# A nanobody against a fungal methionine sulfoxide reductase

A phenylalanine on one strand of the target lay where the nanobody's CDR1 and CDR3 loops came together. The target was peptide-methionine (R)-S-oxide reductase from Ascomycota. All complexes described here were modelled, and the binding outcomes were predicted from them rather than measured.

Target sequence: MAFPIKKSPEEWKRILCPDRYKILRKKNTEPPGSGEYDSHYPLYGFYICAGCKFPLYKAETKFKSGCGWPSFYQSIENSVKRIPDLSGGRIRTEIVCSQCGGHLGHVFKGEGFNVPTDERHCVNSLSILYKNIKD

Starting nanobody (VHH): QVQLVEYGGGSVQAGGYLRLSCVASGSIRNFILLGWYRQAPGKERELVASIIDRTTFLYADSVKGRFTISRDNAKNTVYLQMNSLKPEDTAVYYCAAVRISKNAKMYWGQGTQVTVSS

This is the structural model for those sequences.
């Protein structure tokens, strides 16, 4: 899969701190409940890709799931790509930044949360940055 | 709905220059991202340059030092100054934007052809 922003692993290591590099480029998952944004619910603003800064989620789509990671019910249109993930002996859907391919987490459907899309984008805090921008 | 229209494409010899303009149908003050992408025949679309959150500038490695993105909010226009053009810069260039709005999404222009002959 080709992405509009391509950088070598060495360049990603120079611009990302090691913890973010492991999540975004090596597809690690931060421990549940550990992330800066796990309990973060601003009234407005955006979360952008921590790697390439592309806007991914509006603050208004973030909801309380109780699962230990930031949860969003909808991404900004075309900001996130979905990739089948068969690793770990389970069938899941990986979500990545559409621009740089940075690993964000996984999306789950049909869980019955009271949200408009019946989806949960389960996103690592280390994959995103909050930007305090009003409409 | 936002309309983006690119201007300034054309043919030029290697070493030459072009300036692209992208005119938006509304105010560009409310965009979190303004950018230029390009797509050469048989290749995937790639980022050329972007302005993010009004203050962060990103460039593809292949154009650093040669291309400059800028904006004029009063004219609702984004520019791409392309200097020291190379045949490898030949592509259709697209303006792109993400608006700060209730239904934020990525908008694309129709594209303008840039051809650089050796």
């Amino acid at each position: 899969m080709a992405f509009p922003i391509k950088k070598s692993p060495e360049e990603w290591k120079r611009i990302l701190c090691p913890d973010r590099y492991k999540i975004l480029r090596k597809k690690n998952t931060e421990p549940p409940g550990s992330g800066e944004y796990d309990s973060h619910y601003p009234l407005y603003g955006f979360y952008i890709c921590a790697g390439c800064k592309f806007p991914l989620y509006k603050a208004e789509t973030k909801f309380k799931s109780g699962c230990g990671w930031p949860s969003f019910y909808q991404s900004i249109e075309n900001s996130v790509k979905r990739i089948p993930d068969l690793s770990g002996g389970r069938i899941r859907t990986e979500i990545v930044c559409s621009q740089c391919g940075g690993h964000l987490g996984h999306v789950f459907k049909g869980e019955g949360f009271n949200v408009p899309t019946d989806e949960r984008h389960c996103v690592n805090s280390l994959s995103i940055l909050y930007k305090n921008i009003k409409d | 709905q936002v309309q983006l229209v690119e201007y300034g494409g054309g043919s030029v010899q290697a070493g030459g220059y072009l300036r692209l303009s992208c005119v938006a149908s509304g105010s560009i003050r409310n965009f979190i991202l303004l950018g230029w992408y390009r797509q050469a025949p048989g290749k995937e679309r790639e980022l050329v340059a972007s302005i993010i959150d009004r203050t962060t500038f990103l460039y593809a490695d292949s154009v650093k030092g040669r291309f400059t993105i800028s904006r004029d909010n009063a004219k609702n226009t984004v520019y791409l100054q392309m200097n020291s053009l190379k045949p490898e810069d030949t592509a259709v260039y697209y303006c792109a934007a993400v608006r700060i709005s209730k239904n934020a999404k990525m908008y694309w222009g129709q594209g303008t052809q840039v051809t650089v002959s050796s």

Numbering was sequential along each chain, not by an antibody scheme. Each round made one or more replacements in the running best and was compared with it.

## CDR1 and CDR3 around target Phe46, Phe54 and Pro55

Round 1 swapped in Leu33 to Val and Lys105 to Pro, and the nanobody ended up a weaker predicted binder. Its Leu33 had rested against target Phe54 and Pro55, and its Lys105 against target Glu77. The variant could not be placed reliably, so the shorter reach of valine and the backbone constraint of proline both remained possible causes. Neither replacement was kept.

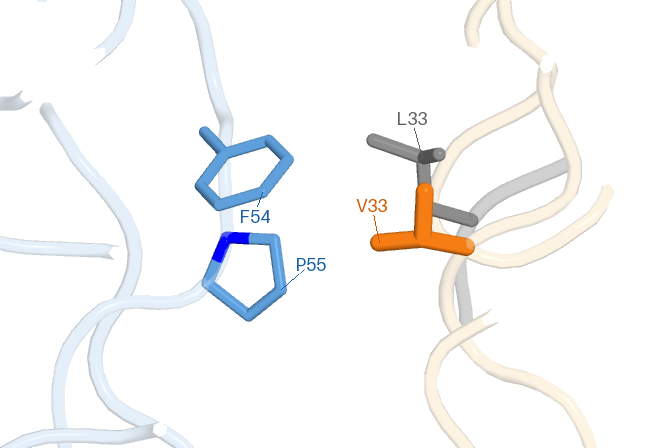
Binder Leu33 to Val beside target Phe54 and Pro55, with the old side chain gray, the new one orange and target residues blue. The close-ups each come from a single predicted structure, whose polar contacts are dashed; the text follows the consensus of the predictions, so the two can differ.

In round 2, Ile100 to Leu, Ser101 to Ala and Lys105 to Trp, applied to the binder's CDR3, yielded a far looser predicted binder and were dropped. Ile100 had touched target Phe46, Ile133 and Asp135, Ser101 had made a backbone hydrogen bond with target Lys58, and Lys105 had met target Glu77. No dependable pose emerged, and the loss could not be assigned to any one replacement.

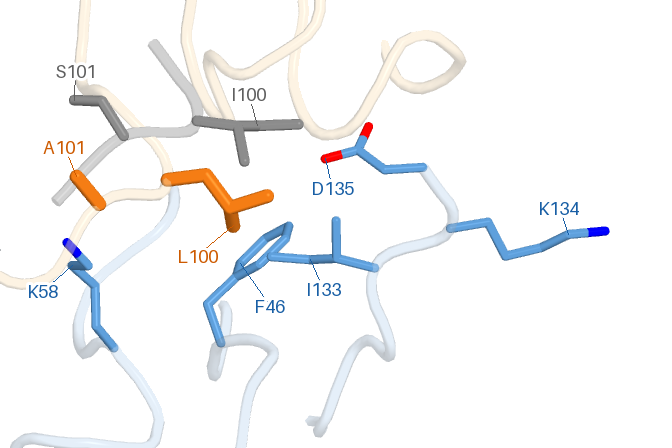
Binder Ile100 to Leu and Ser101 to Ala, with target Phe46, Lys58, Ile133 and Asp135.

Round 3 changed binder Val98 to Met, and predicted binding moved in no clear direction. Valine had touched target Pro55, while the longer methionine also reached Phe54 and Ile76. Elsewhere, binder Thr56 and Leu58 gained contact with target Lys53 and Cys52, respectively. The added contacts brought no evident benefit, and Val98 stayed.

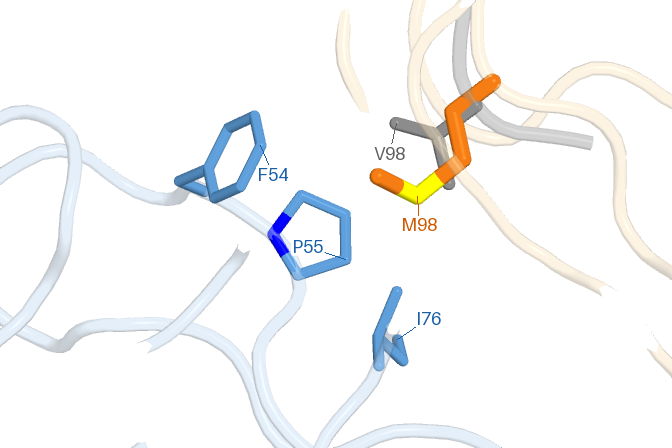
Binder Val98 to Met, with target Phe54, Pro55 and Ile76.

What happened with binder Ala104 to Ile in round 4 was that predicted binding went down. The alanine methyl had sat against target Phe46 and Ile76, and the isoleucine variant gave no trustworthy arrangement. Although those neighbours were hydrophobic, there may have been too little room for a branched side chain. Alanine was retained.

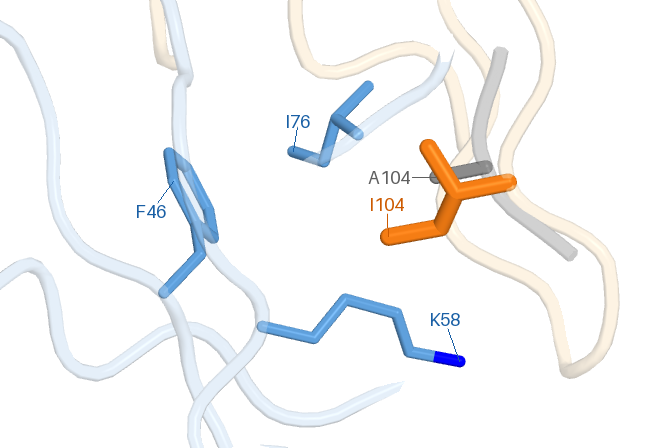
Binder Ala104 to Ile, with target Phe46, Lys58 and Ile76.

When Ile32 to Thr, Ser101 to Asp and Ala104 to Leu were made in round 5, modelled recognition of the target deteriorated. Binder Ile32 had lain on a nonpolar patch of target Phe46, Pro55 and Ile133, which plausibly suited threonine less well. Leucine might also have crowded position 104, as suspected for isoleucine, and aspartate added a charge at the link to target Lys58. The pose was uncertain and the effects inseparable. The starting design remained the running best.

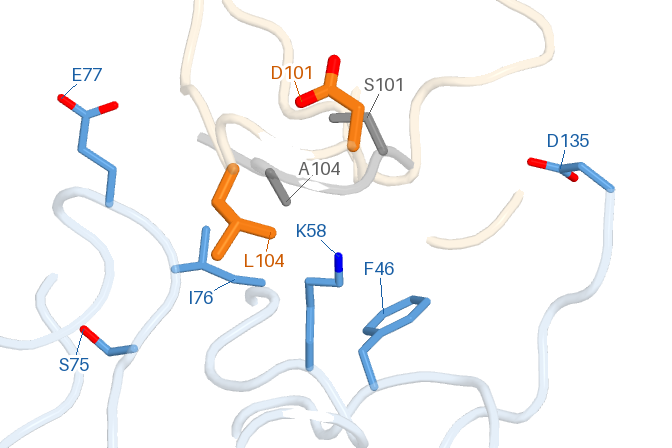
Binder Ala104 to Leu and Ser101 to Asp, with target Phe46, Lys58, Ile76 and Asp135.

In round 6, predicted binding under binder Met106 to Leu was improved. Both side chains leaned on target Phe54, so the contacts did not explain the gain. Leucine, being less flexible, may have lost less freedom on settling against the ring. Leu106 entered the running best.

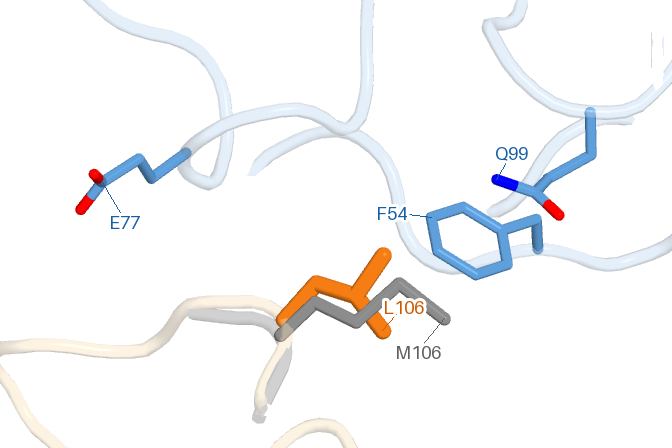
Binder Met106 to Leu, with target Phe54, Glu77 and Gln99.

## CDR2 at target Lys53 and the adjoining hydrophobic patch

Round 7 swapped in Ile52 to Tyr, and the nanobody ended up with weaker computed binding. Its isoleucine had lain along target Lys53, and tyrosine reached Ile48 and Lys131 as well. The wider contact did not account for the decline, though the ring may have been awkward to accommodate. Ile52 stayed.

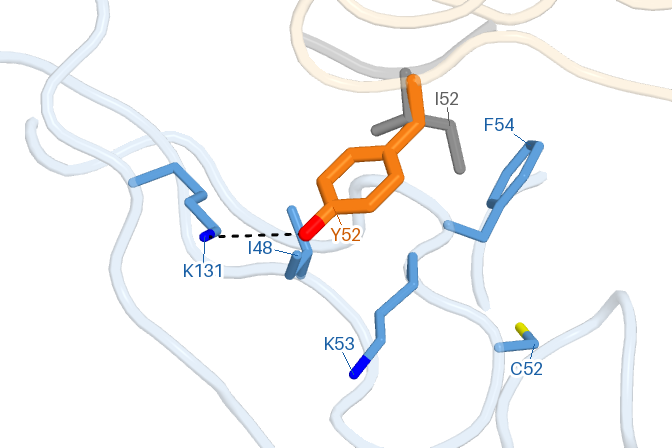
Binder Ile52 to Tyr, with target Ile48, Lys53 and Lys131.

Ile32 to Leu, Leu58 to Val and Ile100 to Gly, applied to the nanobody in round 8, yielded a much looser predicted binder. Leu32 held target Phe46 and Pro55 but lost Ile133, and Val58 no longer reached target Lys53. Gly100 made a backbone hydrogen bond to target Lys58 but gave up the packing against Phe46, Ile133 and Asp135. Binder Val98 and Lys102 also lost their holds on target Pro55 and Lys58, although Leu106 gained a backbone bond with target Glu77. The loss of nonpolar packing was a likely cause, and the set was discarded.

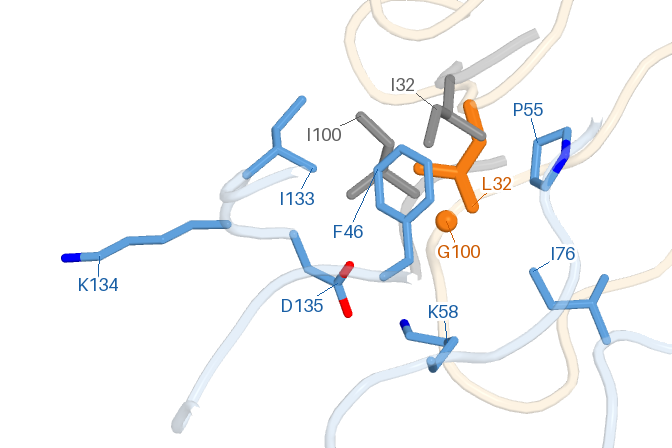
Binder Ile32 to Leu and Ile100 to Gly, with target Phe46, Pro55, Lys58 and Ile133.

Round 9 changed binder Leu33 to Asp, and the direction of predicted binding was steeply downward. Leucine had covered target Phe54 and Pro55, whereas the variant found no convincing placement. A carboxylate would probably have had to shed water against a surface offering no compensating charge. Aspartate was rejected.

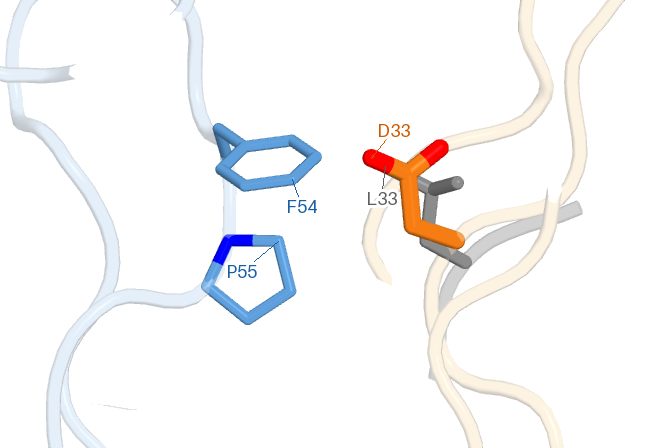
Binder Leu33 to Asp, with target Phe54 and Pro55.

## CDR3 and its neighbours near target Lys58 and Ile76

What happened with binder Ser101 to Arg in round 10 was that expected binding fell. The backbone hydrogen bond to target Lys58 survived, but the neighbouring one from binder Lys102 disappeared, as did the contact of binder Ile32 with target Ile133. A new backbone bond between binder Leu106 and target Glu77 was apparently not enough to compensate. A long cation near Lys58 may have shifted the loop, and serine was retained.

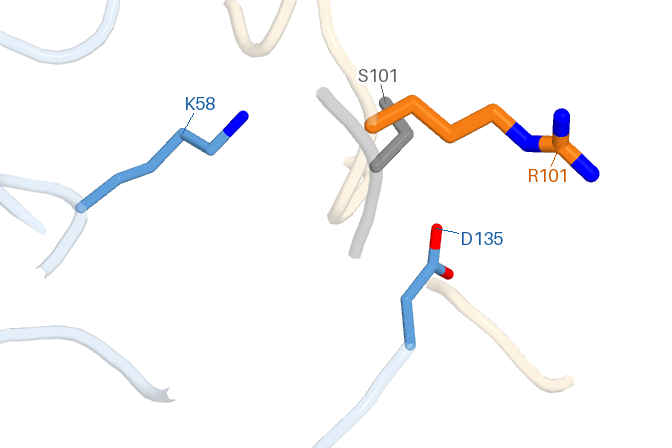
Binder Ser101 to Arg, with target Lys58 and Asp135.

When binder Ala104 was changed to Pro in round 11, predicted recognition improved. In the running best, alanine had touched target Lys58 and Ile76, and proline kept both while adding Phe46. Its compact ring may have filled the space and steadied the loop without the crowding suspected for isoleucine and leucine. Pro104 was carried forward.

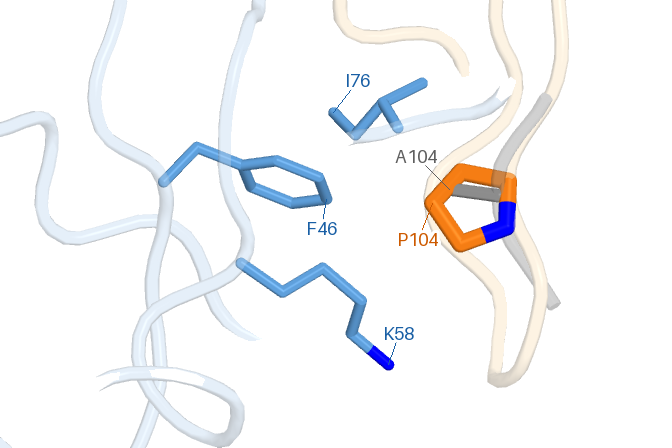
Binder Ala104 to Pro, with target Phe46, Lys58 and Ile76.

In round 12, modelled binding under Leu33 to Thr, Thr56 to Gly and Val98 to Tyr was severely impaired. Binder Leu33 and Val98 had shared the surface formed by target Phe54 and Pro55, while Thr56 had only grazed target Lys53. Without a reliable pose, added polarity at 33 and excess bulk at 98 were only candidate explanations. None of the replacements was kept.

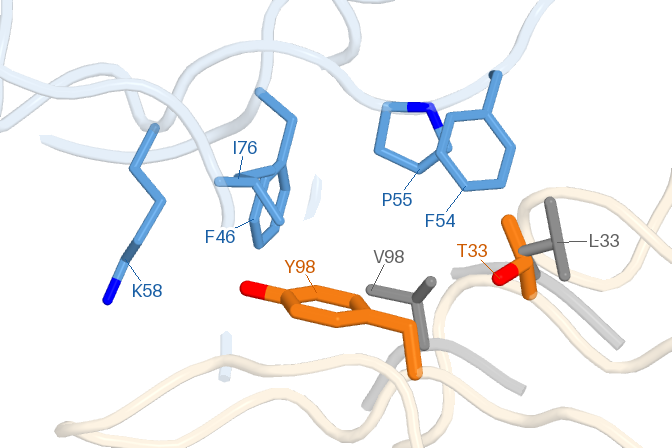
Binder Val98 to Tyr and Leu33 to Thr, with target Phe46, Phe54, Pro55 and Ile76.

Round 13 swapped in Asp53 to Gln, Val98 to Ala and Pro104 to Asp, and the nanobody ended up a far weaker predicted binder. Its Asp53 had touched target Ile133, Val98 had touched Pro55, and Pro104 had nestled among Phe46, Lys58 and Ile76. The new complex was uncertain, but trimming one nonpolar side chain and charging another could have undermined that packing. The running best was unchanged.

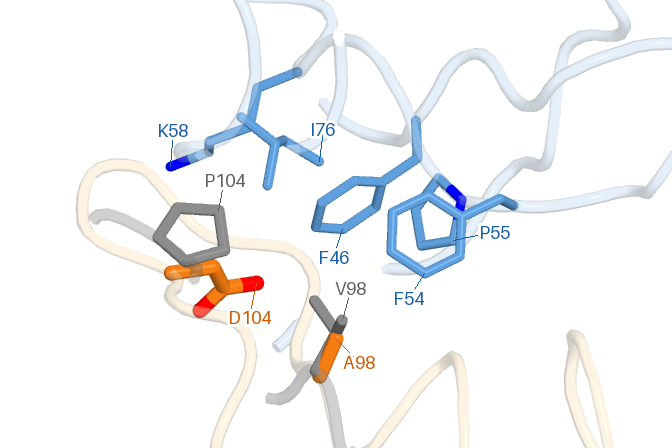
Binder Pro104 to Asp and Val98 to Ala, overlaid on the earlier design's pose, with target Phe46, Pro55, Lys58 and Ile76.

## The target's C-terminal segment and the nearby strands

Asn30 to Arg, Thr55 to Asp and Ile100 to Tyr, applied to the nanobody in round 14, yielded a tighter predicted binder. Asn30 had brushed target Asp135, and arginine made only glancing contact with Ile133 and Asp135. Thr55 had lacked a steady partner, whereas aspartate formed salt bridges with target Lys131 and Lys134. Tyr100 kept target Phe46 and Ile133, exchanged Asp135 for Gly45 and Lys58, and hydrogen-bonded to Glu60 and the Gly45 backbone.

Nearby, binder Asp53 moved from target Ile133 to Phe46, Lys131 and Lys134, while binder Ile32 lost Ile133 and Val98 lost Pro55. Charge pairing at 55 and a ring with a polar tip at 100 were both plausible contributors, but neither was tested alone. All three replacements joined the running best.

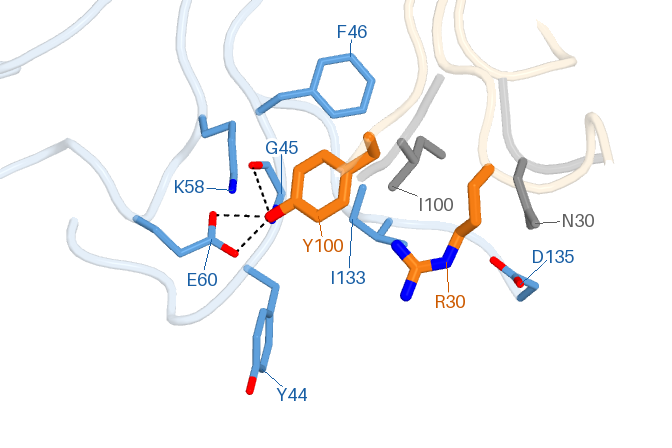
Binder Ile100 to Tyr and Asn30 to Arg, with target Gly45, Phe46, Lys58, Glu60, Ile133 and Asp135.

Round 15 changed binder Ile52 to Val, and computed binding stayed about level. Valine still lay against target Lys53, which binder Thr56 now also contacted more fully. The extra carbon of isoleucine seemed to matter little, and the running best kept Ile52.

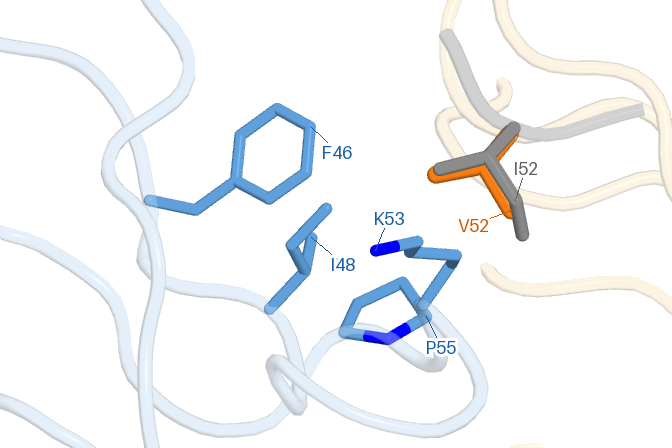
Binder Ile52 to Val, with target Phe46, Ile48, Lys53 and Pro55.

What happened with Ile32 to Pro, Thr56 to Gly and Tyr100 to Asn in round 16 was that predicted binding dropped sharply. Binder Pro32 still met target Phe46 and Pro55, while Gly56 lost light contact with Lys53 and Lys131. Asn100 kept target Phe46 and bonded to the Lys134 backbone, but gave up Gly45, Lys58, Glu60 and Ile133. Among other shifts, binder Asp55 lost its salt bridge to Lys134. Removing the tyrosine was a reasonable suspect, although proline and glycine could also have altered their loops. The set was dropped.

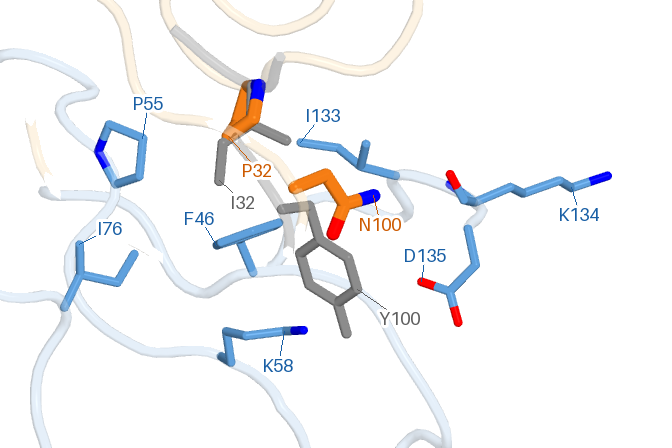
Binder Tyr100 to Asn and Ile32 to Pro, with target Phe46, Pro55, Lys58, Ile133 and Lys134.

When Leu33 to Tyr and Arg99 to Pro were made in round 17, modelled recognition improved. Binder Tyr33 covered target Phe54 and Pro55 as leucine had, and neither residue at 99 held a steady contact. Binder Val98 gained target Phe54, while Asp53 lost Lys131 and Lys134 and Asp55 lost its bridge to Lys134. The aromatic face may have suited the two target rings, or proline may have stiffened CDR3. Their effects were not separated, and both were kept.

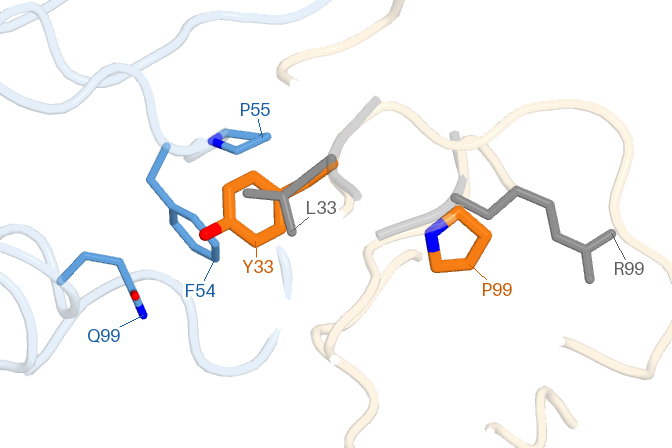
Binder Leu33 to Tyr and Arg99 to Pro, with target Phe54, Pro55 and Gln99.

## The whole interface

The best design overall came from round 17 and carried Arg30, Tyr33, Asp55, Pro99, Tyr100, Pro104 and Leu106. It was predicted to bind far better than the start, and its interface was modelled with confidence.

Final sequence: QVQLVEYGGGSVQAGGYLRLSCVASGSIRRFIYLGWYRQAPGKERELVASIIDRDTFLYADSVKGRFTISRDNAKNTVYLQMNSLKPEDTAVYYCAAVPYSKNPKLYWGQGTQVTVSS

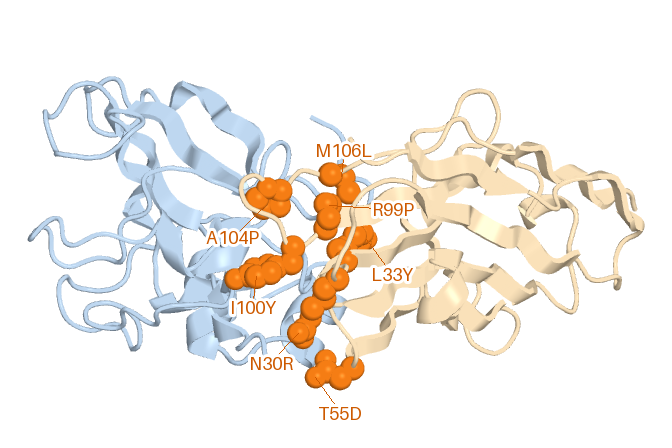
The final complex, with the target pale blue, the binder pale orange and side chains that differ from the start as orange spheres.

The predictions favored nonpolar cover over target Phe46, Phe54, Pro55 and Ile76. The clearest gains, each isolated, came from a compact proline at binder position 104 and leucine at 106. Isoleucine at 32, leucine or tyrosine at 33, and valine or methionine at 98 completed that surface, while isoleucine or valine sufficed at 52.

Around this patch, the favored designs placed Tyr100 against target Gly45 and Phe46 and Asp55 opposite target Lys131, though these gained support only as part of a group. They also kept backbone hydrogen bonds from CDR3 to target Lys58. Framework Tyr37 and Leu47 held target Gln99 and Pro4 in both the starting and final models and were never varied.

The predictions disfavored aspartate at 33, tyrosine at 52, arginine at 101 and a bulky branched residue at 104, along with combinations that shrank residue 100. They appeared to reward fit and matching chemistry more than simply touching additional target residues.